Arginines and Acidic Patches: A Worked Binder Design Against Archease

The target is the protein archease from Thermococcus sp.; the sequence shown may be one domain of it.

Target sequence: MVKVGYDFEPVKVGGKPASELIREMRDERERLLMGMEVNDMRTWEHYEHTADVGIRGYGESLEEAFEAVALALFDVMVDVRKVESRECREVEADGEDLMALLYNFLEELLVLHDMEGLVFGDVDVEIENAGEGYRLRAKACGEVLDYEKHEPKEEVKAITYHEMKIEQLPDGRWMAQLVPDI

Starting binder sequence: MRFEVEGYRVEIEVFREDGSLFVPIVVEDPEGEVTRKDLELDENASAVELRHGLREFKDAYLERYGKTERRRIVHDQVFRRTFALWMELRQ

Computed backbone of the complex, before any changes:
Amino acid sequence: MVKVGYDFEPVKVGGKPASELIREMRDERERLLMGMEVNDMRTWEHYEHTADVGIRGYGESLEEAFEAVALALFDVMVDVRKVESRECREVEADGEDLMALLYNFLEELLVLHDMEGLVFGDVDVEIENAGEGYRLRAKACGEVLDYEKHEPKEEVKAITYHEMKIEQLPDGRWMAQLVPDI
Amino acid sequence: MRFEVEGYRVEIEVFREDGSLFVPIVVEDPEGEVTRKDLELDENASAVELRHGLREFKDAYLERYGKTERRRIVHDQVFRRTFALWMELRQ
Repeated sequence: MVKVGYDFEPVKVGGKPASELIREMRDERERLLMGMEVNDMRTWEHYEHTADVGIRGYGESLEEAFEAVALALFDVMVDVRKVESRECREVEADGEDLMALLYNFLEELLVLHDMEGLVFGDVDVEIENAGEGYRLRAKACGEVLDYEKHEPKEEVKAITYHEMKIEQLPDGRWMAQLVPDI
Repeated sequence: MRFEVEGYRVEIEVFREDGSLFVPIVVEDPEGEVTRKDLELDENASAVELRHGLREFKDAYLERYGKTERRRIVHDQVFRRTFALWMELRQ
């Protein structure tokens, strides 16, 4: 008897065979030659860090980078592509600097996750420079975690400042990253 | 408050006393083994502070008994129900 979906995907690998590295280089060159990122303004990734996972988000703006890293956070916990926008929450945060702002923003999302069971698959962020600091408003949309639908992965224990960076890259994109406590 | 989830029986209360917020939690597993945690926070504890207290209990519980999906589901309900009581108290 064969069950659909009871096999699990490989999570990650430390070393890669040479053929895979060559294919990755070829794929990246092809993307550069096409010169297109028009419909893919926000991207995110996870990266390896000892027993934890780093999360990193990119966007055309600071706000989009915050949105992307928030999605990366929830992708640690579920396959964020399986999250439907059934309900939304308004989130507010402030910070003396952008790192404190990001910390406080992501922590509010975790509180909503633990308080209401929500996982978010769509996040819209606005950031205001308020002179002596920053203010953030966000609309986070998702649904209550369903163990059968979402098949949850890891839990996030806490937001941390570990390896936190927020910067504008040479290509003009914004990047935000950190290592949450898992 | 009392509820049952995944064969676990759980009792939770949230109340203020003498400048503190008390959250006694009792969890009885299906084999009858009882675990109790009495959280004590400032009476004006934020949602973030309450979350951290509940996370501390959950982590200790899972360290002692093992991390399983079943126990994760139980603690999800501990969180949701504790926050519901906490929000009612703040009215």

Every structure and every outcome below is inferred from a structure prediction model's own judgment of the interface, and nothing here has been measured in a laboratory.

Does the R80->I variant, on the binder's second helix, weaken or strengthen the predicted association of the binder with the target? It weakens it, by a large margin in the prediction, so the starting design remains the working design. R80 makes only light contact with the target's D114, M115, E116, G117 and V144. With I80 the model no longer settles on a placement it trusts, so there are no new contacts to read. A likely reason is charge: arginine is positive and sits near the acidic D114 and E116, while isoleucine offers them only a greasy surface.

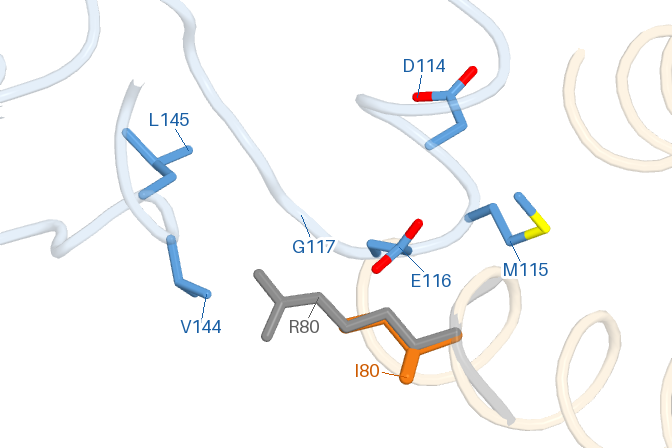
Close-up of R80->I with the target's D114, M115, E116, G117, V144 and L145; the old side chain is gray, the new one orange and the target's residues blue. The close-ups each come from a single predicted structure, whose polar contacts are dashed; a bond that most other predictions lack is treated as absent in the text.

Quick question: do K58->H on helix 1, K67->R in the loop between the helices and D76->V on helix 2, made together, make the binder bind the target better in the prediction? No, it is predicted to bind far worse, and the working design is unchanged. Before the change, K58 forms a salt bridge with the target's E155, D76 hydrogen-bonds to Y147, and K67 only grazes E154 and E155. Afterwards the predicted placement is too uncertain to interpret. Valine cannot form a side-chain hydrogen bond and histidine is a weaker partner for an acid than lysine, which may explain the drop, but the three substitutions are not separated.

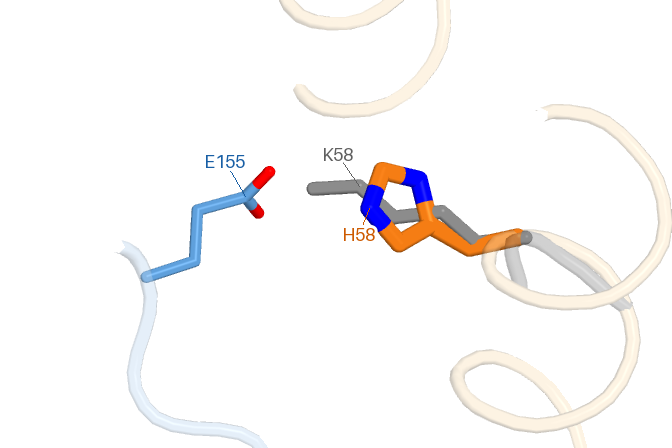
Close-up of K58->H with the target's E155.

Sorry for my English, but I want to ask: after V48->Y and R51->K on helix 1, plus R80->H on helix 2, is the predicted binding to the target going down? Yes, it goes down a long way, and the working design stays put. V48 rests against the target's E107 and V111. R51 does much more: it lies against L110, V111 and D114, pairs its charge with D114, and hydrogen-bonds to the backbone of V156 and K157. The model finds no dependable arrangement for the variant. Lysine keeps the positive charge of R51 but has fewer hydrogen-bonding groups, a plausible part of the loss, though Y48 and H80 could be to blame as well.

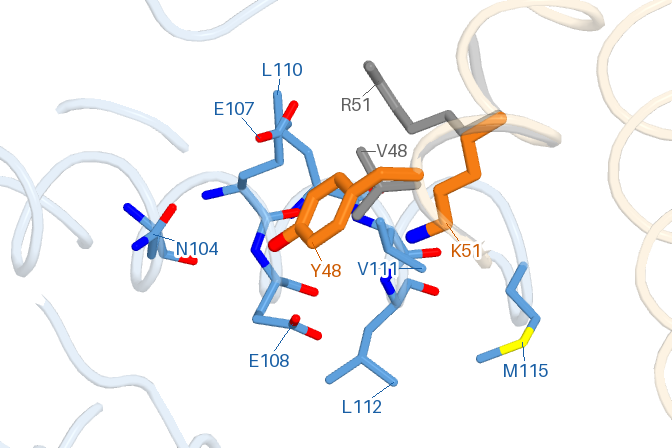
Close-up of V48->Y and R51->K with the target's N104, E107, E108, L110, V111, L112 and M115.

Does the variant with R51->K on helix 1 and R72->K on helix 2 weaken or strengthen the predicted association? It weakens it, again by a large margin, and the working design is kept. Both arginines do several jobs at once. R51 has the contacts just described; R72 lies against the target's Y147, P152 and E155, forms a salt bridge with E155, and hydrogen-bonds to Y147 and to the backbone of K153. With two lysines the modelled pose cannot be relied on. Since the positive charge is preserved at both places, the inference is that charge alone is not enough here and that arginine's extra hydrogen-bonding capacity matters. Which position costs more is unknown.

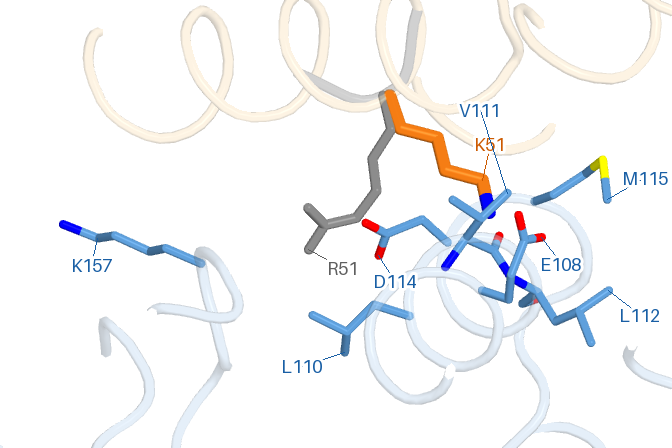
Close-up of R51->K with the target's E108, L110, V111, L112, D114, M115 and K157.

Quick question: do H52->R and E56->D on helix 1, with F79->I on helix 2, make the binder bind the target better in the prediction? Yes, predicted binding goes up, and this variant becomes the working design. H52 hydrogen-bonds to the target's E107; R52 instead reaches the backbone of K157. Position 56 has no steady contact before or after. I79 still rests on D114, as F79 did. The binder shifts in its pose, and R51 gains a hydrogen bond to the backbone of L110. That gain may help, but three substitutions arrive together and none can be given the credit.

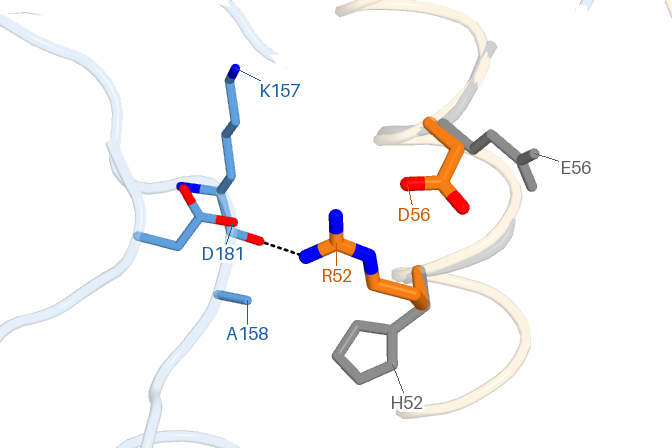
Close-up of H52->R and E56->D with the target's K157, A158 and D181.

Sorry for my English, but I want to ask: after E69->N on helix 2, is the predicted binding to the target going down? No, it goes up instead, and N69 is carried forward. This substitution is alone, so the predicted gain belongs to it. E69 lies against the target's Y147, and N69 does the same after a shift in the pose, while D76 now also touches Y147. Asparagine is smaller and uncharged, so one reading is that the ring of Y147 sits more comfortably beside a compact neutral side chain than beside a full negative charge.

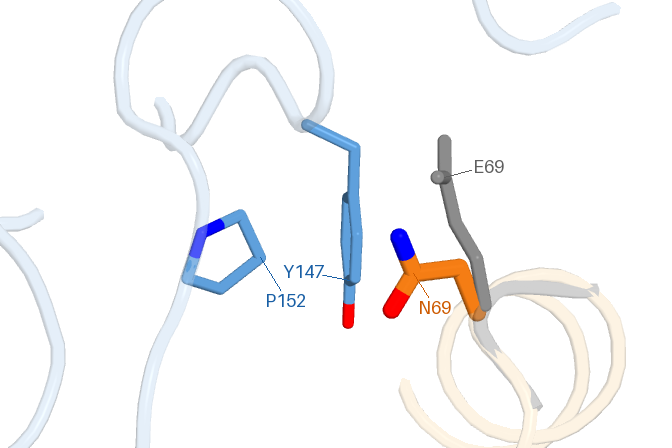
Close-up of E69->N with the target's Y147 and P152.

Does the variant with V48->R and R52->H, both on helix 1, weaken or strengthen the predicted association? It strengthens it, and both substitutions enter the working design. V48 had only E107 of the target to lean on. R48 touches N104 and E107, hydrogen-bonds to N104 through both its side chain and its backbone, and forms a salt bridge with E108. R52 had been resting on A158; H52 returns to the hydrogen bond with E107 seen at the start. A positive side chain facing an acidic stretch of helix is a sensible explanation for the gain at 48, but the two changes are not tested apart.

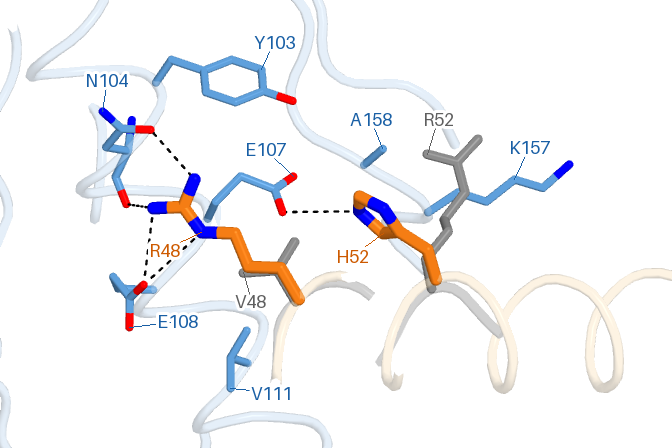
Close-up of V48->R and R52->H with the target's Y103, N104, E107, E108, V111, K157 and A158.

Quick question: do G53->A on helix 1 and M87->L on helix 2 make the binder bind the target better in the prediction? No, predicted binding stays about the same, so the working design is not replaced. Neither G53 nor A53 has a steady contact with the target. M87 has none either, while L87 comes to rest on the target's M115 as the pose shifts. One extra greasy contact does not appear to be worth much here, at least in this pairing.

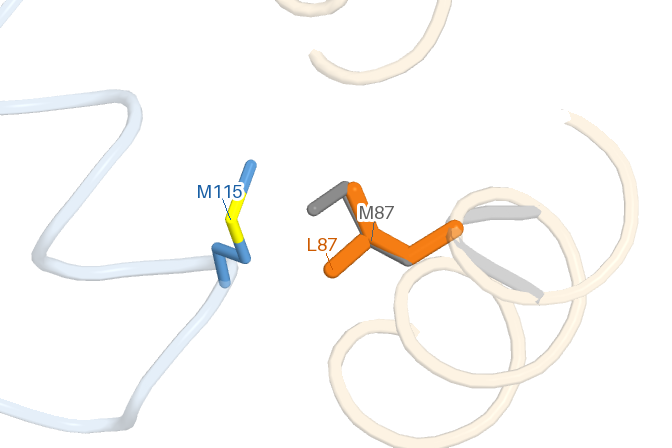
Close-up of M87->L with the target's M115.

Sorry for my English, but I want to ask: after R51->K and K58->F on helix 1, and N69->D on helix 2, is the predicted binding to the target going down? Yes, it goes down sharply, and the working design is retained. R51 now hydrogen-bonds to the backbone of L110, V156 and K157 as well as pairing with D114; K58 pairs with E155; N69 touches V13 and Y147. The variant has no trustworthy predicted pose. Phenylalanine cannot replace the charge of K58 beside an acid, which is one likely cost, but the share of each substitution stays hidden.

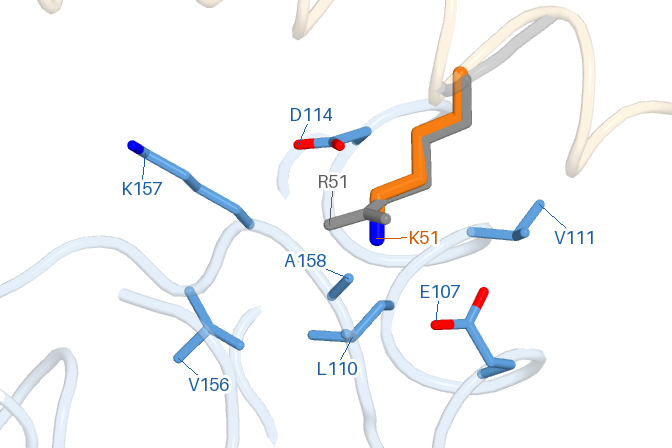
Close-up of R51->K with the target's E107, L110, V111, D114, V156, K157 and A158.

Does the I73->Y variant, on helix 2, weaken or strengthen the predicted association? It does neither, and the working design stays as it is. I73 lies against the target's Y147, and Y73 does too, after a small shift in the pose. The contact survives the swap from an aliphatic side chain to an aromatic one, which fits the level result: this spot seems to tolerate either kind.

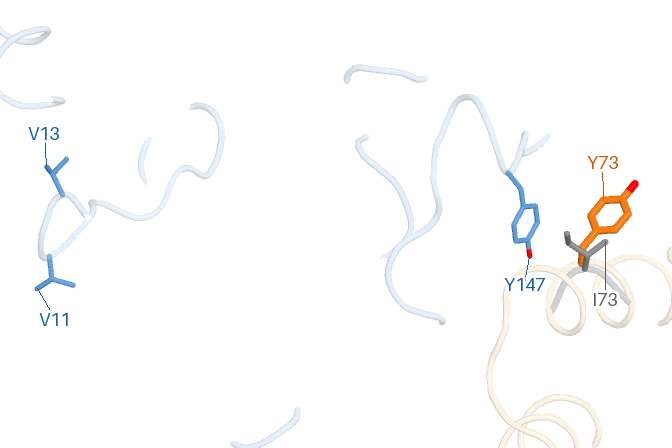
Close-up of I73->Y with the target's V11, V13 and Y147.

Quick question: do N69->R and R81->E, both on helix 2, make the binder bind the target better in the prediction? No, it is predicted to bind worse, and N69 and R81 stay. R69 keeps touching the target's Y147 and adds a hydrogen bond to its backbone, but the contact with V13 is gone. Position 81 has no steady contact either way. Elsewhere M87 meets M115, and the binder's D59 is no longer close to the like-charged E155. On paper these changes look helpful, so the contacts do not explain the decline.

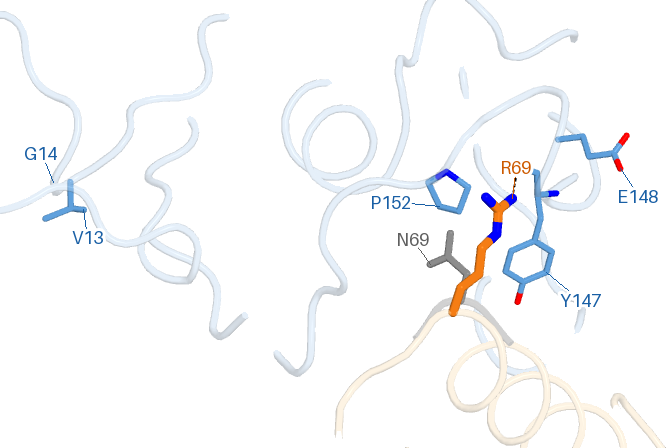
Close-up of N69->R with the target's V13, G14, Y147, E148 and P152.

Sorry for my English, but I want to ask: after V5->S on the first strand, R51->W on helix 1 and E88->H on helix 2, is the predicted binding to the target going down? Yes, far down, and the working design holds. W51 touches E107, L110, V111 and D114 and hydrogen-bonds to D114, but the salt bridge and the hydrogen bonds to the backbone of L110, V156 and K157 are lost. R72 also loses its contact with Y147 and its bond to the backbone of K153. New links from R48 to E107 and from R55 to the backbone of V156 do not make up for this. Tryptophan is large but uncharged, so it cannot stand in for arginine's charge; positions 5 and 88 have no steady contact.

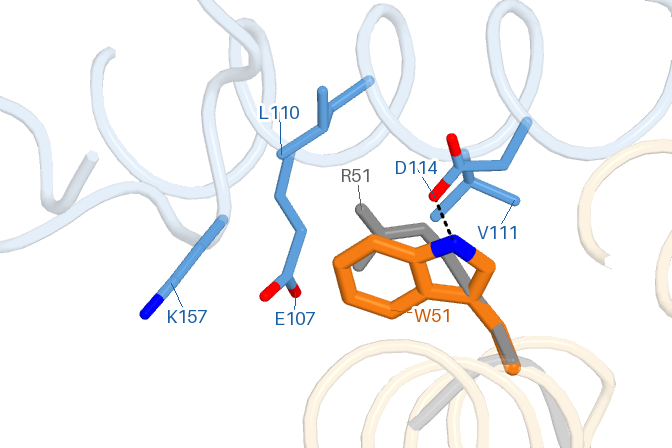
Close-up of R51->W with the target's E107, L110, V111, D114 and K157.

Does the variant with E4->H on the first strand and I79->N on helix 2 weaken or strengthen the predicted association? It weakens it greatly, and the working design is unchanged. Position 4 has no steady contact with the target in either version. I79 rests on D114, while N79 hardly meets it, and a new touch between the binder's R2 and the target's P10 does not compensate. Swapping a greasy side chain for a polar one at 79 is a possible cause, though the paired change at position 4 leaves some doubt.

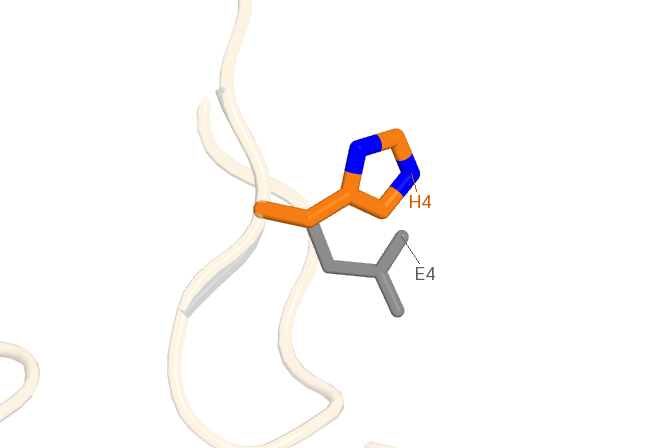
Close-up of E4->H, with no target residue close enough to be drawn.

Quick question: do R51->I on helix 1 and N69->M on helix 2 make the binder bind the target better in the prediction? No, it is predicted to bind far worse, and the working design remains. I51 keeps only a contact with D114, losing the salt bridge and every hydrogen bond of R51. M69 touches Y147 and P152 but not V13, and the binder takes up a different pose. Isoleucine has neither charge nor hydrogen-bonding groups to offer D114, which probably accounts for much of the fall, though M69 is not cleared.

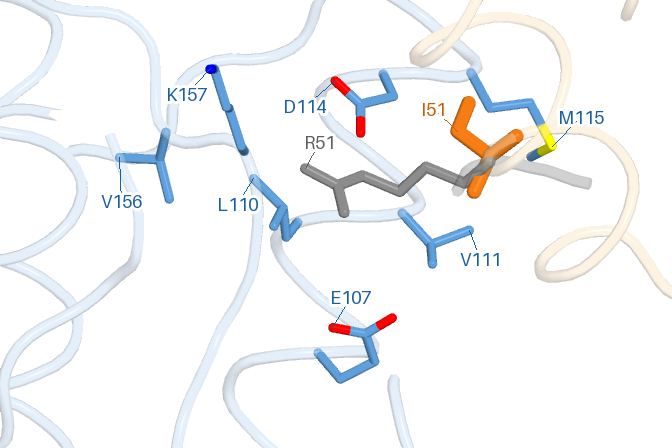
Close-up of R51->I with the target's E107, L110, V111, D114, M115, V156 and K157.

Sorry for my English, but I want to ask: after D59->S on helix 1, with I73->P and R81->E on helix 2, is the predicted binding to the target going down? Yes, it goes down, and the working design is kept. D59 touches K157 but sits near the like-charged E155; S59 hydrogen-bonds to K157. P73 still touches Y147, and position 81 again has no steady contact, yet the whole pose is different. Proline tends to disrupt helices, so it is a reasonable suspect, but no single substitution can be blamed.

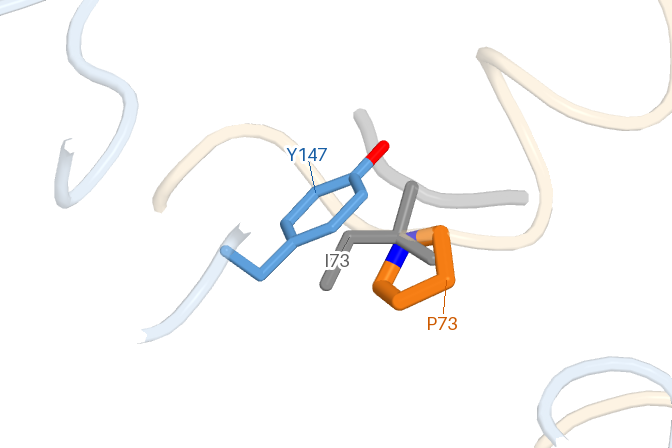
Close-up of I73->P with the target's Y147.

The best design overall is therefore the one formed when V48->R and R52->H were added. It differs from the starting binder at four positions, R48, D56, N69 and I79, with H52 back to its original identity, and it is predicted to be far better than the start.

Final binder sequence: MRFEVEGYRVEIEVFREDGSLFVPIVVEDPEGEVTRKDLELDENASARELRHGLRDFKDAYLERYGKTNRRRIVHDQVIRRTFALWMELRQ

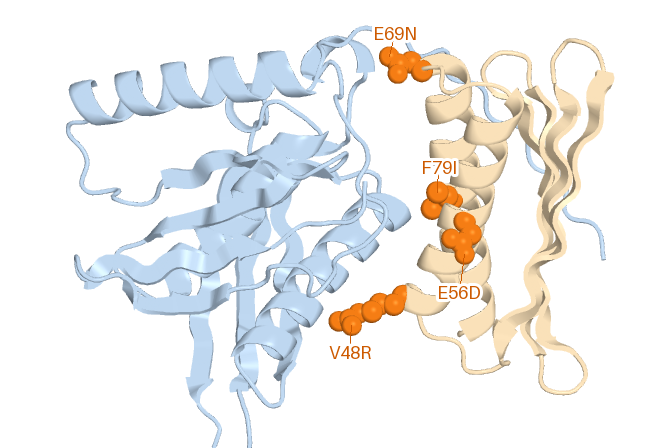
The whole final complex, with the target in pale blue, the binder in pale orange and the side chains that differ from the start as orange spheres.

What do the predictions favor against this target? Above all, arginine at 51, where it meets D114 and the backbone of L110, V156 and K157. Lysine, tryptophan and isoleucine there all come with large predicted losses, though always alongside other changes. Positive side chains also suit the other acidic spots: R48 by E108, R55 by D114 and E155, and K58 and R72 by E155. Keep R80 near E116, since its replacement by isoleucine alone is very costly in the prediction.

Around Y147, a small neutral polar side chain suits position 69: asparagine beats glutamate on its own, while aspartate, arginine and methionine appear only in weaker combinations. Position 73 accepts isoleucine or tyrosine, and proline is best avoided. D76, which hydrogen-bonds to Y147, is worth keeping, though its one replacement was not tested alone. At 79, a greasy side chain looks safer than asparagine, with the same caution. Avoid trading a charged anchor for bulk or grease, and do not assume that one more contact means better predicted binding.